Redesigning a minibinder for Mu-like prophage protein gp16

The target is Mu-like prophage protein gp16 from Neisseriaceae.

Target sequence: MNDVQKLRRSLIAKIKIAQKELDMADDAYRAMLERVTGKDSCAKMGVKDLEKVAEEMTRMGFVPLAKSHGARPRRRSSADPMMRKIEALLASMTLHWNYAHALAKRMYGVARVEWLTDEHMRGVIAALTKKQQKLKGEGNGA

Starting binder: SKLREELKKKVDEVYERAKKKYGDIDFDFIRSNIYFDFEDFIVELLGDVDDDEEFEKELDKILEIVEKRLKELMEEDKQ

Computed backbone of the complex, before any changes:
Amino acid sequence: MNDVQKLRRSLIAKIKIAQKELDMADDAYRAMLERVTGKDSCAKMGVKDLEKVAEEMTRMGFVPLAKSHGARPRRRSSADPMMRKIEALLASMTLHWNYAHALAKRMYGVARVEWLTDEHMRGVIAALTKKQQKLKGEGNGA
Amino acid sequence: SKLREELKKKVDEVYERAKKKYGDIDFDFIRSNIYFDFEDFIVELLGDVDDDEEFEKELDKILEIVEKRLKELMEEDKQ
Repeated sequence: MNDVQKLRRSLIAKIKIAQKELDMADDAYRAMLERVTGKDSCAKMGVKDLEKVAEEMTRMGFVPLAKSHGARPRRRSSADPMMRKIEALLASMTLHWNYAHALAKRMYGVARVEWLTDEHMRGVIAALTKKQQKLKGEGNGA
Repeated sequence: SKLREELKKKVDEVYERAKKKYGDIDFDFIRSNIYFDFEDFIVELLGDVDDDEEFEKELDKILEIVEKRLKELMEEDKQ
């Protein structure tokens, strides 16, 4: 199985997992697939289409309730270098922002990554970097 | 049956690792963590399925097993 087919199957698995996490009925799921890609099943999609679906489903699981949650502590912008680094790490491992928020909560008791101090941000970045390097080390040994 | 046992063993391993590393965490976090570490394993388990639509169907069955096992583990920890 070539790298493209392997990536396609990995993305299909992520999409089905996201369907379960979002509790989407099959009708709603297929309607979403058609809306985003014009195709009614993942089996008909290339990598770019599958990535679009995964991004849309990540947005659907990231309900923007945090922006409407009342009081706003100082919030880092999306242009913040540390926020961009976390975003890149998450994207490289195909994780959505909820992973990073939960990590911040477990490590430092802070519900949102954008509320962390610089020191705590470096801790989250180090944890994500370690996870990424473990995945890459597996592939480089071949 | 052996495939199902390998699947449950993998869920247990990822669950314990996530719990040890991250502490007291909720179902959605553990499920997402398990699925992230688990996708390549699932794709390899279904490597002999040639048809992508059949792959999706078998994947649904596997995901139900994973979620059932995770719920069992979390219920055990409440005791």

All structures and binding changes here are computed rather than measured, reflecting how a structure prediction model judges each variant's interface.

Trial 1: What does F29E/E53Q/F55L do to the starting design? Prediction: Predicted affinity falls, so the start remains the parent, the design each trial builds on and is compared with. In binder helix 3, Leu55 packs against target Arg9 and Ile12 as Phe55 did, and position 53 still only grazes target Ala43. Position 29 has no lasting contact either way. Leucine may fill its site less well, but the pose also shifts.

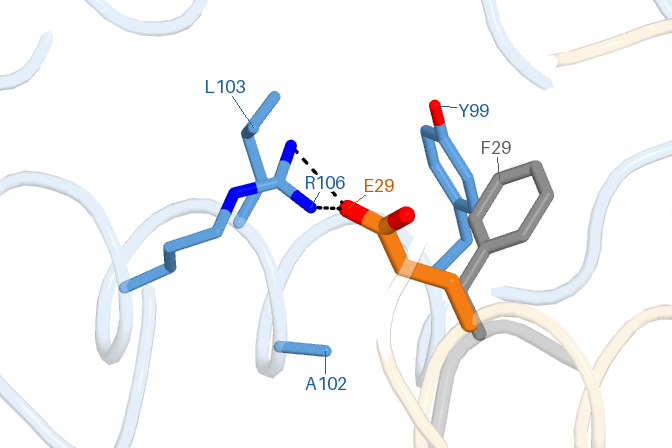
F29E near target Tyr99, Leu103 and Arg106, with the old binder overlaid on the new pose (old side chain gray, new orange, target blue). In every panel, a dashed line is a polar contact in that particular model; a bond that most other predictions lack is treated as absent in the text.

Trial 2: How does F36I/V49L/L59Y fare? Prediction: It is predicted to bind worse. Ile36 gains packing on target Leu65 and Lys67, and loop position 49 keeps its backbone hydrogen bond to target Arg9. Tyr59, however, loses Leu59's contact with target Ile12, so the ring may fit poorly there.

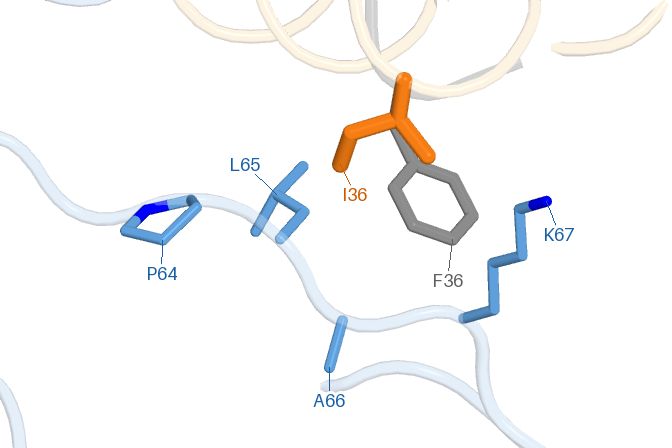
F36I beside target Leu65 and Lys67, with the old binder overlaid on the new pose.

Trial 3: What about G23Y/D52T? Prediction: The pair is computed to be unfavorable, and yields no reliable pose. In the parent, Asp52 forms salt bridges with target Arg8 and Arg9, which threonine cannot do. Gly23 has no stable target contact, but its loop may need glycine's flexibility.

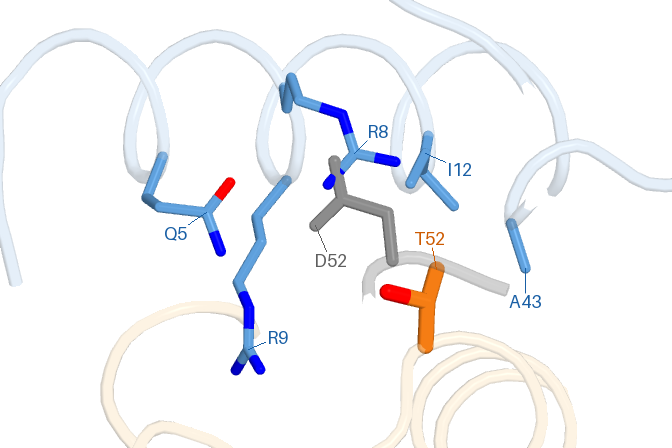
D52T with target Arg8, Arg9 and Ala43.

Trial 4: Does D51P/E56Q change the picture? Prediction: Predicted affinity drops, again without a trustworthy pose. The parent's Asp51 and Glu56 only skim the target, so contacts explain little. Proline may constrain the loop before helix 3, and both substitutions remove negative charge near target Arg9 and Lys16.

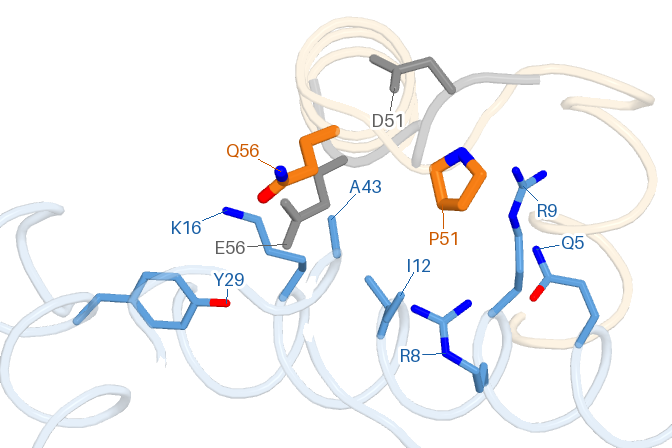
E56Q and D51P overlaid on the earlier pose, near target Arg9, Ile12 and Lys16.

Trial 5: What happens with F29E/G47E? Prediction: It is predicted to stabilize the complex and becomes the parent. Glu29 makes no persistent contact, while Glu47, in a loop, brushes target Met1 and Arg9. The pose shifts, and binder Tyr35 gains packing on target Glu21. Extra negative charge may suit this basic surface, though neither substitution can be credited alone.

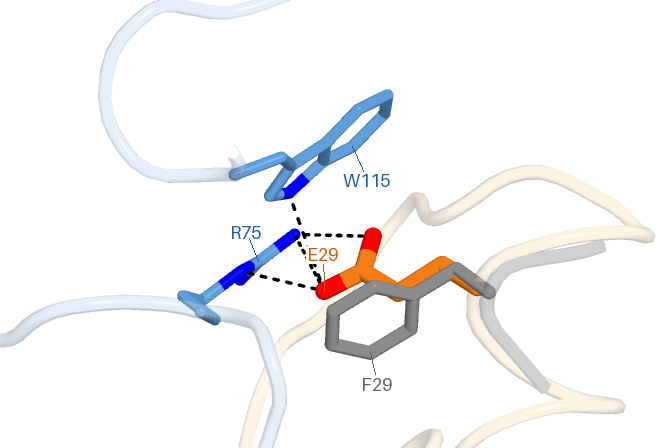
F29E near target Arg75 and Trp115, with the old binder overlaid on the new pose.

Trial 6: How does S32D/F55M/L59I compare? Prediction: It is predicted to destabilize the complex. Asp32, in helix 2, puts a negative charge beside target Glu21, and binder Arg31 loses its salt bridge to target Asp23. Ile59 keeps leucine's partners, but Met55 no longer reaches target Ile12. Repulsion and thinner packing could both contribute.

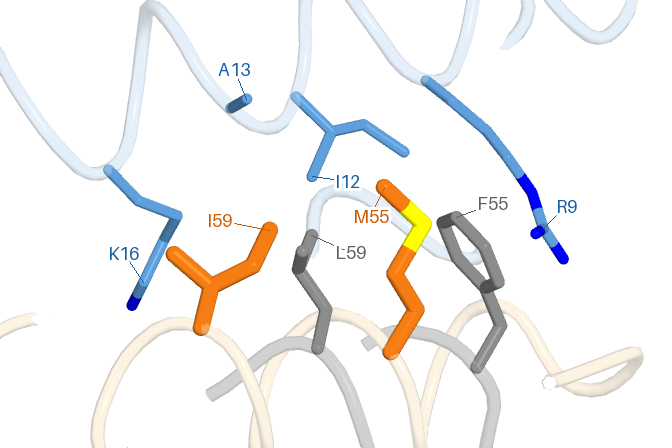
L59I and F55M against target Arg9, Ile12, Ala13 and Lys16.

Trial 7: What comes of D26F/E47R/E56D? Prediction: Predicted affinity declines. Phe26 finds no lasting partner, and Arg47 reverses the charge near target Arg9. The shorter Asp56 keeps Glu56's salt bridge to target Lys16, but loses its packing there and its hydrogen bond to the target's Ala43 backbone.

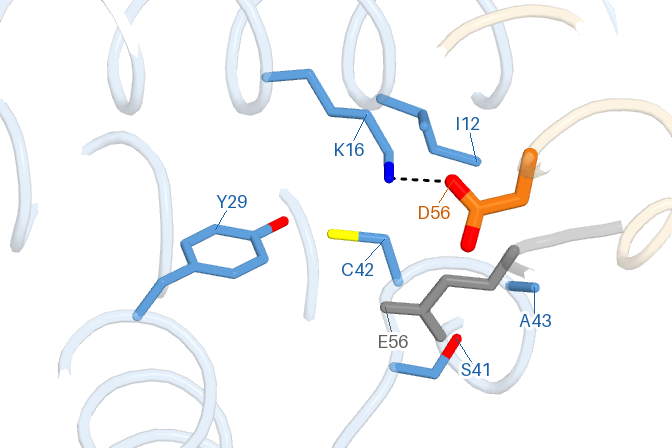
E56D among target Lys16, Cys42 and Ala43.

Trial 8: And R31K/S32N/D60N? Prediction: This variant is predicted to bind worse. Arg31 bonded to the target's Lys20 backbone and paired with target Asp23, while Lys31 holds neither, perhaps for want of arginine's broad hydrogen-bonding tip. Asn32 packs on target Glu21, and Asn60 reduces a salt bridge with target Lys16 to a hydrogen bond.

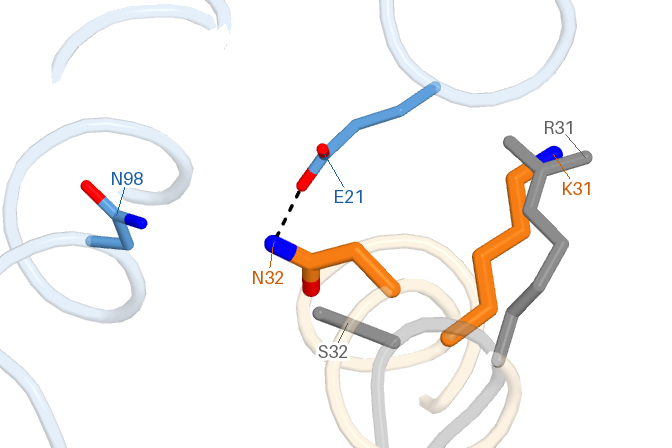
S32N and R31K near target Glu21 and Asn98, with the old binder overlaid on the new pose.

Trial 9: What is the effect of D50Y/L59Q? Prediction: Predicted affinity falls sharply. Tyr50 keeps the backbone bond to target Arg9 but gives up a negative charge. Gln59 bonds to the target's Ala13 backbone and loses contact with target Ile12. A polar amide probably suits this nonpolar patch poorly, and the shifted pose also costs binder Arg31, Tyr35 and Leu46 contacts.

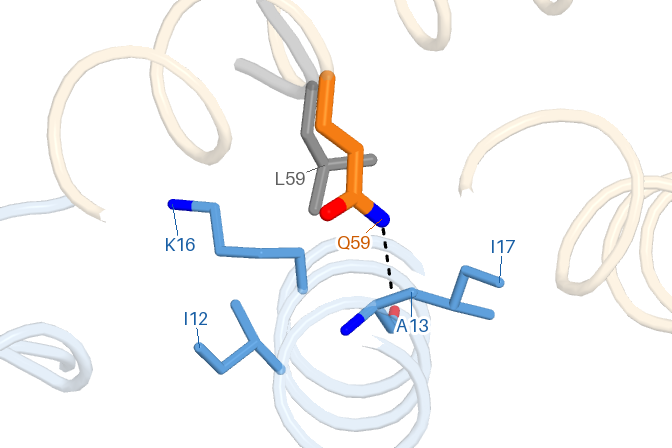
L59Q against target Ile12, Ala13 and Lys16.

Trial 10: Where does D52I/E56D land? Prediction: Predicted affinity is about unchanged, and the parent stays. Ile52 trades the salt bridges with target Arg8 and Arg9 for packing on target Ile12, while Asp56 still pairs with target Lys16. Hydrophobic contact may offset the lost charge pairs.

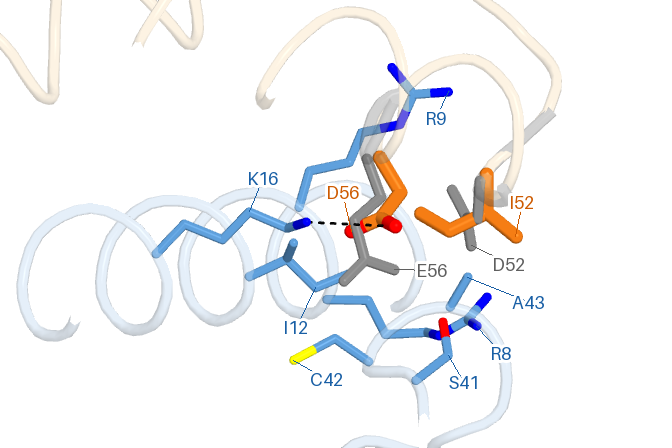
E56D and D52I near target Arg9, Ile12 and Lys16, with the old binder overlaid on the new pose.

Trial 11: What does S32A/N33I/F36A do? Prediction: The combination is computed to be favorable and is carried forward as the parent. In helix 2, Ile33 packs on target Pro73, where Asn33 had no regular partner. Ala36 still meets target Leu65, and Ala32, like serine, lightly touches target Glu21 and Leu65. The new nonpolar contact and alanine's preference for helices are both plausible reasons.

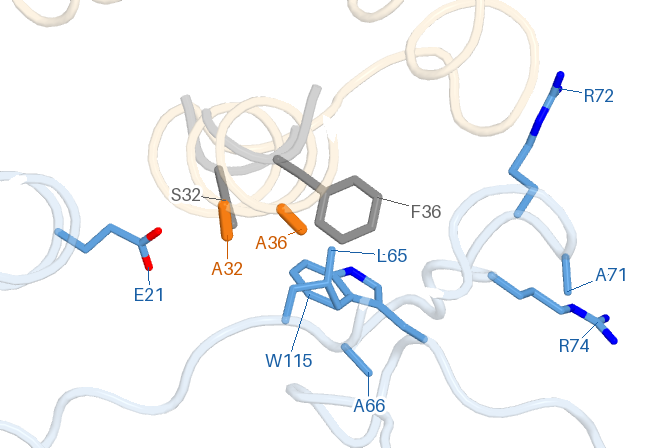
F36A and S32A near target Glu21, Leu65 and Ala66.

Trial 12: How about E29A/E39H/D52E? Prediction: Predicted binding holds roughly level, so the parent is kept. His39 loses Glu39's salt bridge to target Lys14 but packs on target Ser10, Ala13 and Ile17. Glu52 keeps both arginine partners and adds a hydrogen bond to target Gln5. Ala29 loses a faint touch on target Arg75, and binder Ile33 leaves target Pro73. Gains and losses may cancel.

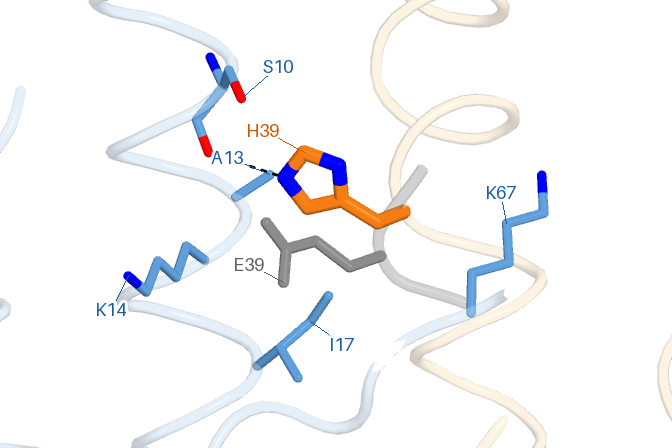
E39H among target Ser10, Ala13, Lys14 and Ile17.

Trial 13: What follows from Y35F/D52E/E67Q? Prediction: Predicted affinity rises, making this the new parent. Phe35 packs on target Ile17, Lys20 and Glu21 as tyrosine did, so the hydroxyl seems dispensable. Glu52 reaches target Gln5 while retaining target Arg8, Arg9 and Ala43, and Gln67 eases away from target Lys20. Binder Asp60 now pairs with that lysine, and binder Asp37 bonds to target Ser68. D52E was also in the neutral trial 12, so it cannot simply take the credit.

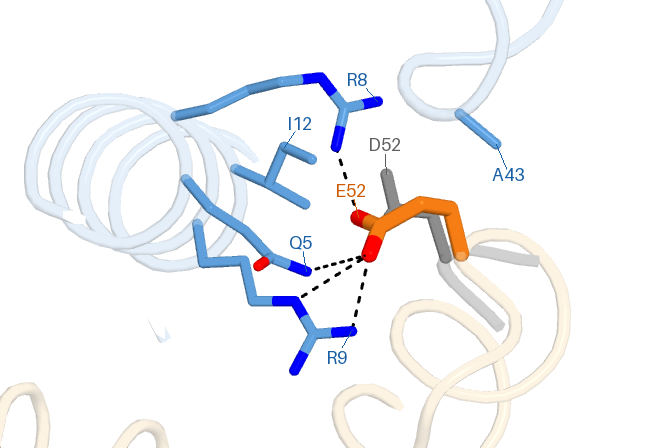
D52E with target Gln5, Arg8, Arg9 and Ala43.

Trial 14: How does K21E/I30A/E39H perform? Prediction: It is predicted to bind about as well as the parent, which stays. His39 again swaps the salt bridge to target Lys14 for packing around target Ser10 and Ala13, apparently an even trade. Binder Glu21, in helix 1, skims the target loop around His69, and position 30 still has no steady partner.

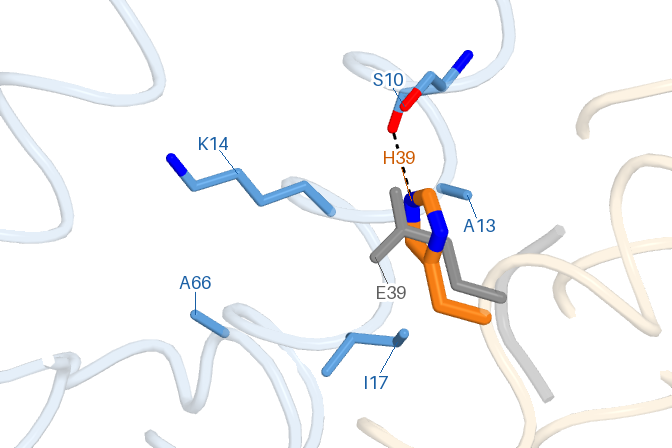
E39H beside target Ser10, Ala13, Lys14 and Ile17.

Trial 15: What happens with I25N/A32E/E56D? Prediction: It is predicted to destabilize the complex greatly. Glu32 faces the like charge of target Glu21, echoing Asp32. Asp56 pairs with target Lys16 but lets go of target Cys42 and Ala43. As the pose shifts, loop residue Asn25 and binder Tyr22 and Glu29 lose touch with target Arg72. E56D was tolerated in trial 10, so the other substitutions are likelier causes.

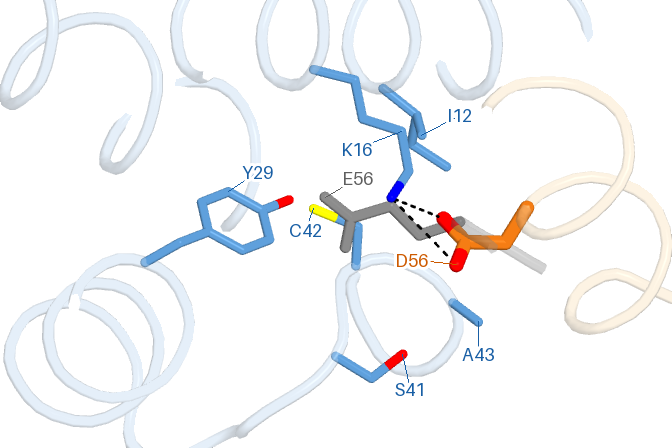
E56D near target Lys16, Cys42 and Ala43.

Trial 16: What about D40Y/V49N? Prediction: The pair is computed to be unfavorable. Asp40 in helix 2 forms a salt bridge with target Lys67, and Tyr40 finds nothing to replace it. Asn49 preserves the backbone bond to target Arg9, so the lost charge pair is the more visible explanation.

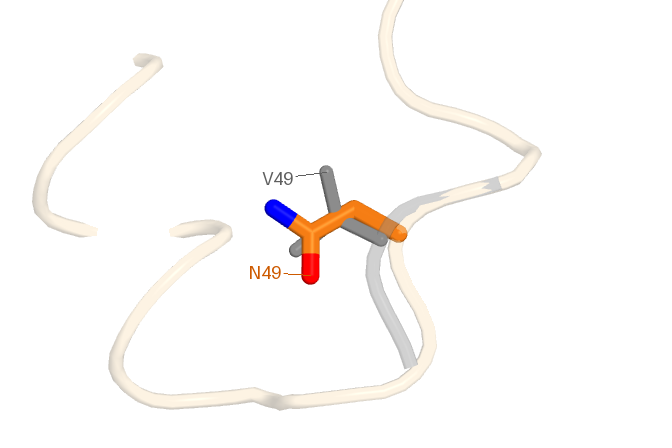
V49N, with no target residue close enough to be drawn.

Trial 17: Does K21E/D37A/E44D matter? Prediction: Predicted affinity hardly moves, and the parent stands. Binder positions 21 and 44 have no lasting contacts before or after. Ala37 gives up the hydrogen bond to target Ser68 and just grazes target His69, suggesting that bond contributes little.

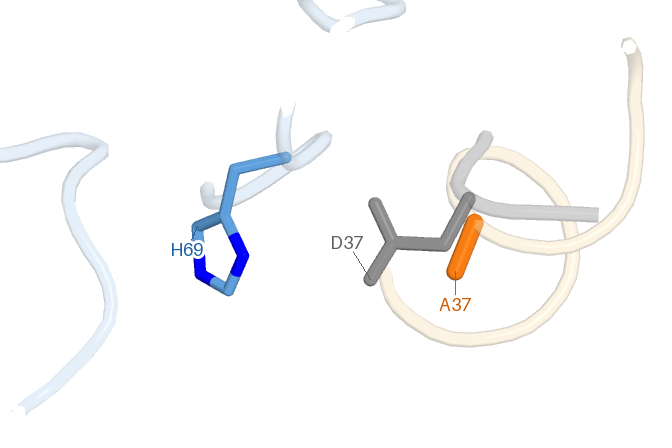
D37A near target His69, with the old binder overlaid on the new pose.

Trial 18: How does V43N/E47D fare? Prediction: It is predicted to bind worse. Val43 in helix 2 packs on target Arg9, whereas Asn43 only brushes it. Asp47 stays as peripheral as Glu47. The nonpolar stem of that arginine probably prefers valine to an amide.

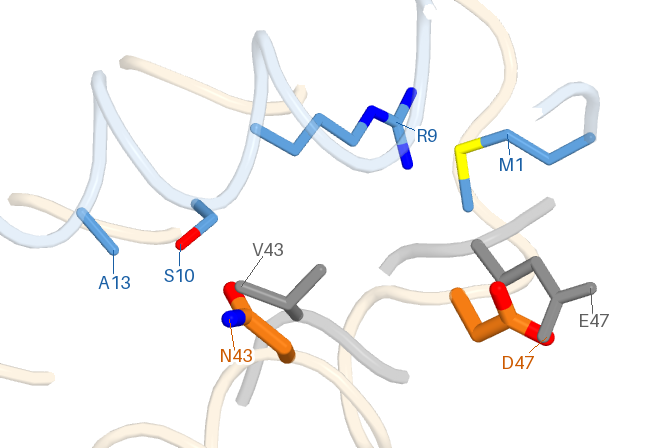
V43N and E47D near target Met1, Arg9 and Ser10.

Trial 19: What is the result of D24Y/F35M/D60E? Prediction: Predicted affinity drops steeply. Tyr24 loses Asp24's backbone bond to target Arg72, and binder Tyr22 and Glu29 lose their bonds to it as the pose shifts. Met35 retains target Ile17 but not the ring's packing on target Lys20 and Glu21. Glu60 keeps its salt bridges to target Lys16 and Lys20, which points toward the other substitutions.

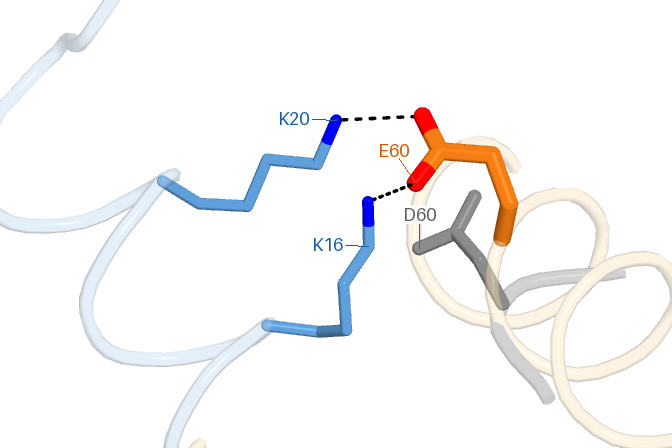
D60E with target Lys16 and Lys20.

The best design is the one from trial 13, carrying F29E/S32A/N33I/Y35F/F36A/G47E/D52E/E67Q. It is predicted to bind far better than the start, with a confidently modelled interface.

Final binder: SKLREELKKKVDEVYERAKKKYGDIDFDEIRAIIFADFEDFIVELLEDVDDEEEFEKELDKILEIVQKRLKELMEEDKQ

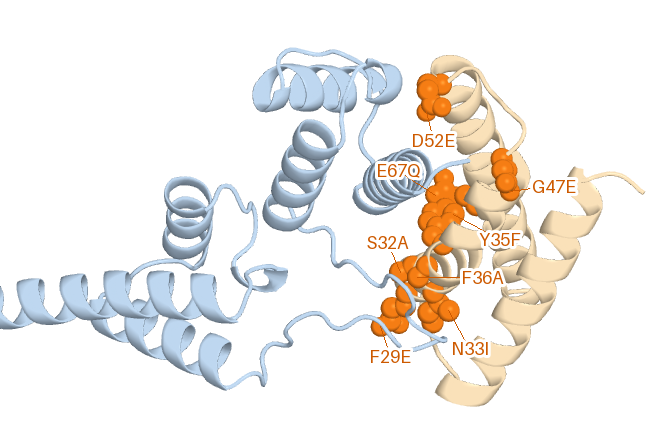
The final complex, with the target pale blue, the binder pale orange and side chains that differ from the start as orange spheres.

The predictions favor a nonpolar core against the target helix running from Arg9 to Glu21, supplied by binder Phe35, Val43, Phe55, Leu59 and Leu63. Around it they favor acidic binder side chains facing basic target residues: Glu52 at Arg8 and Arg9, Asp60 and Glu64 at Lys20, Asp60 also at Lys16, Asp40 at Lys67 and Glu29 at Arg72. Binder Arg31 supplies the opposite charge for target Asp23. Binder Tyr22, Asp24 and Ile33 hold the target loop from Gly70 to Pro73, and the best design has small alanines at 32 and 36. Histidine at binder position 39, isoleucine at 52 and alanine at 37 appear tolerated.

Since substitutions came in groups, the cautions are inferences too. The predictions disfavor an acid at binder position 32 beside target Glu21, polar side chains at 43 or 59, and replacing Leu59, Arg31 or the rings at 35 and 55 with the alternatives tried.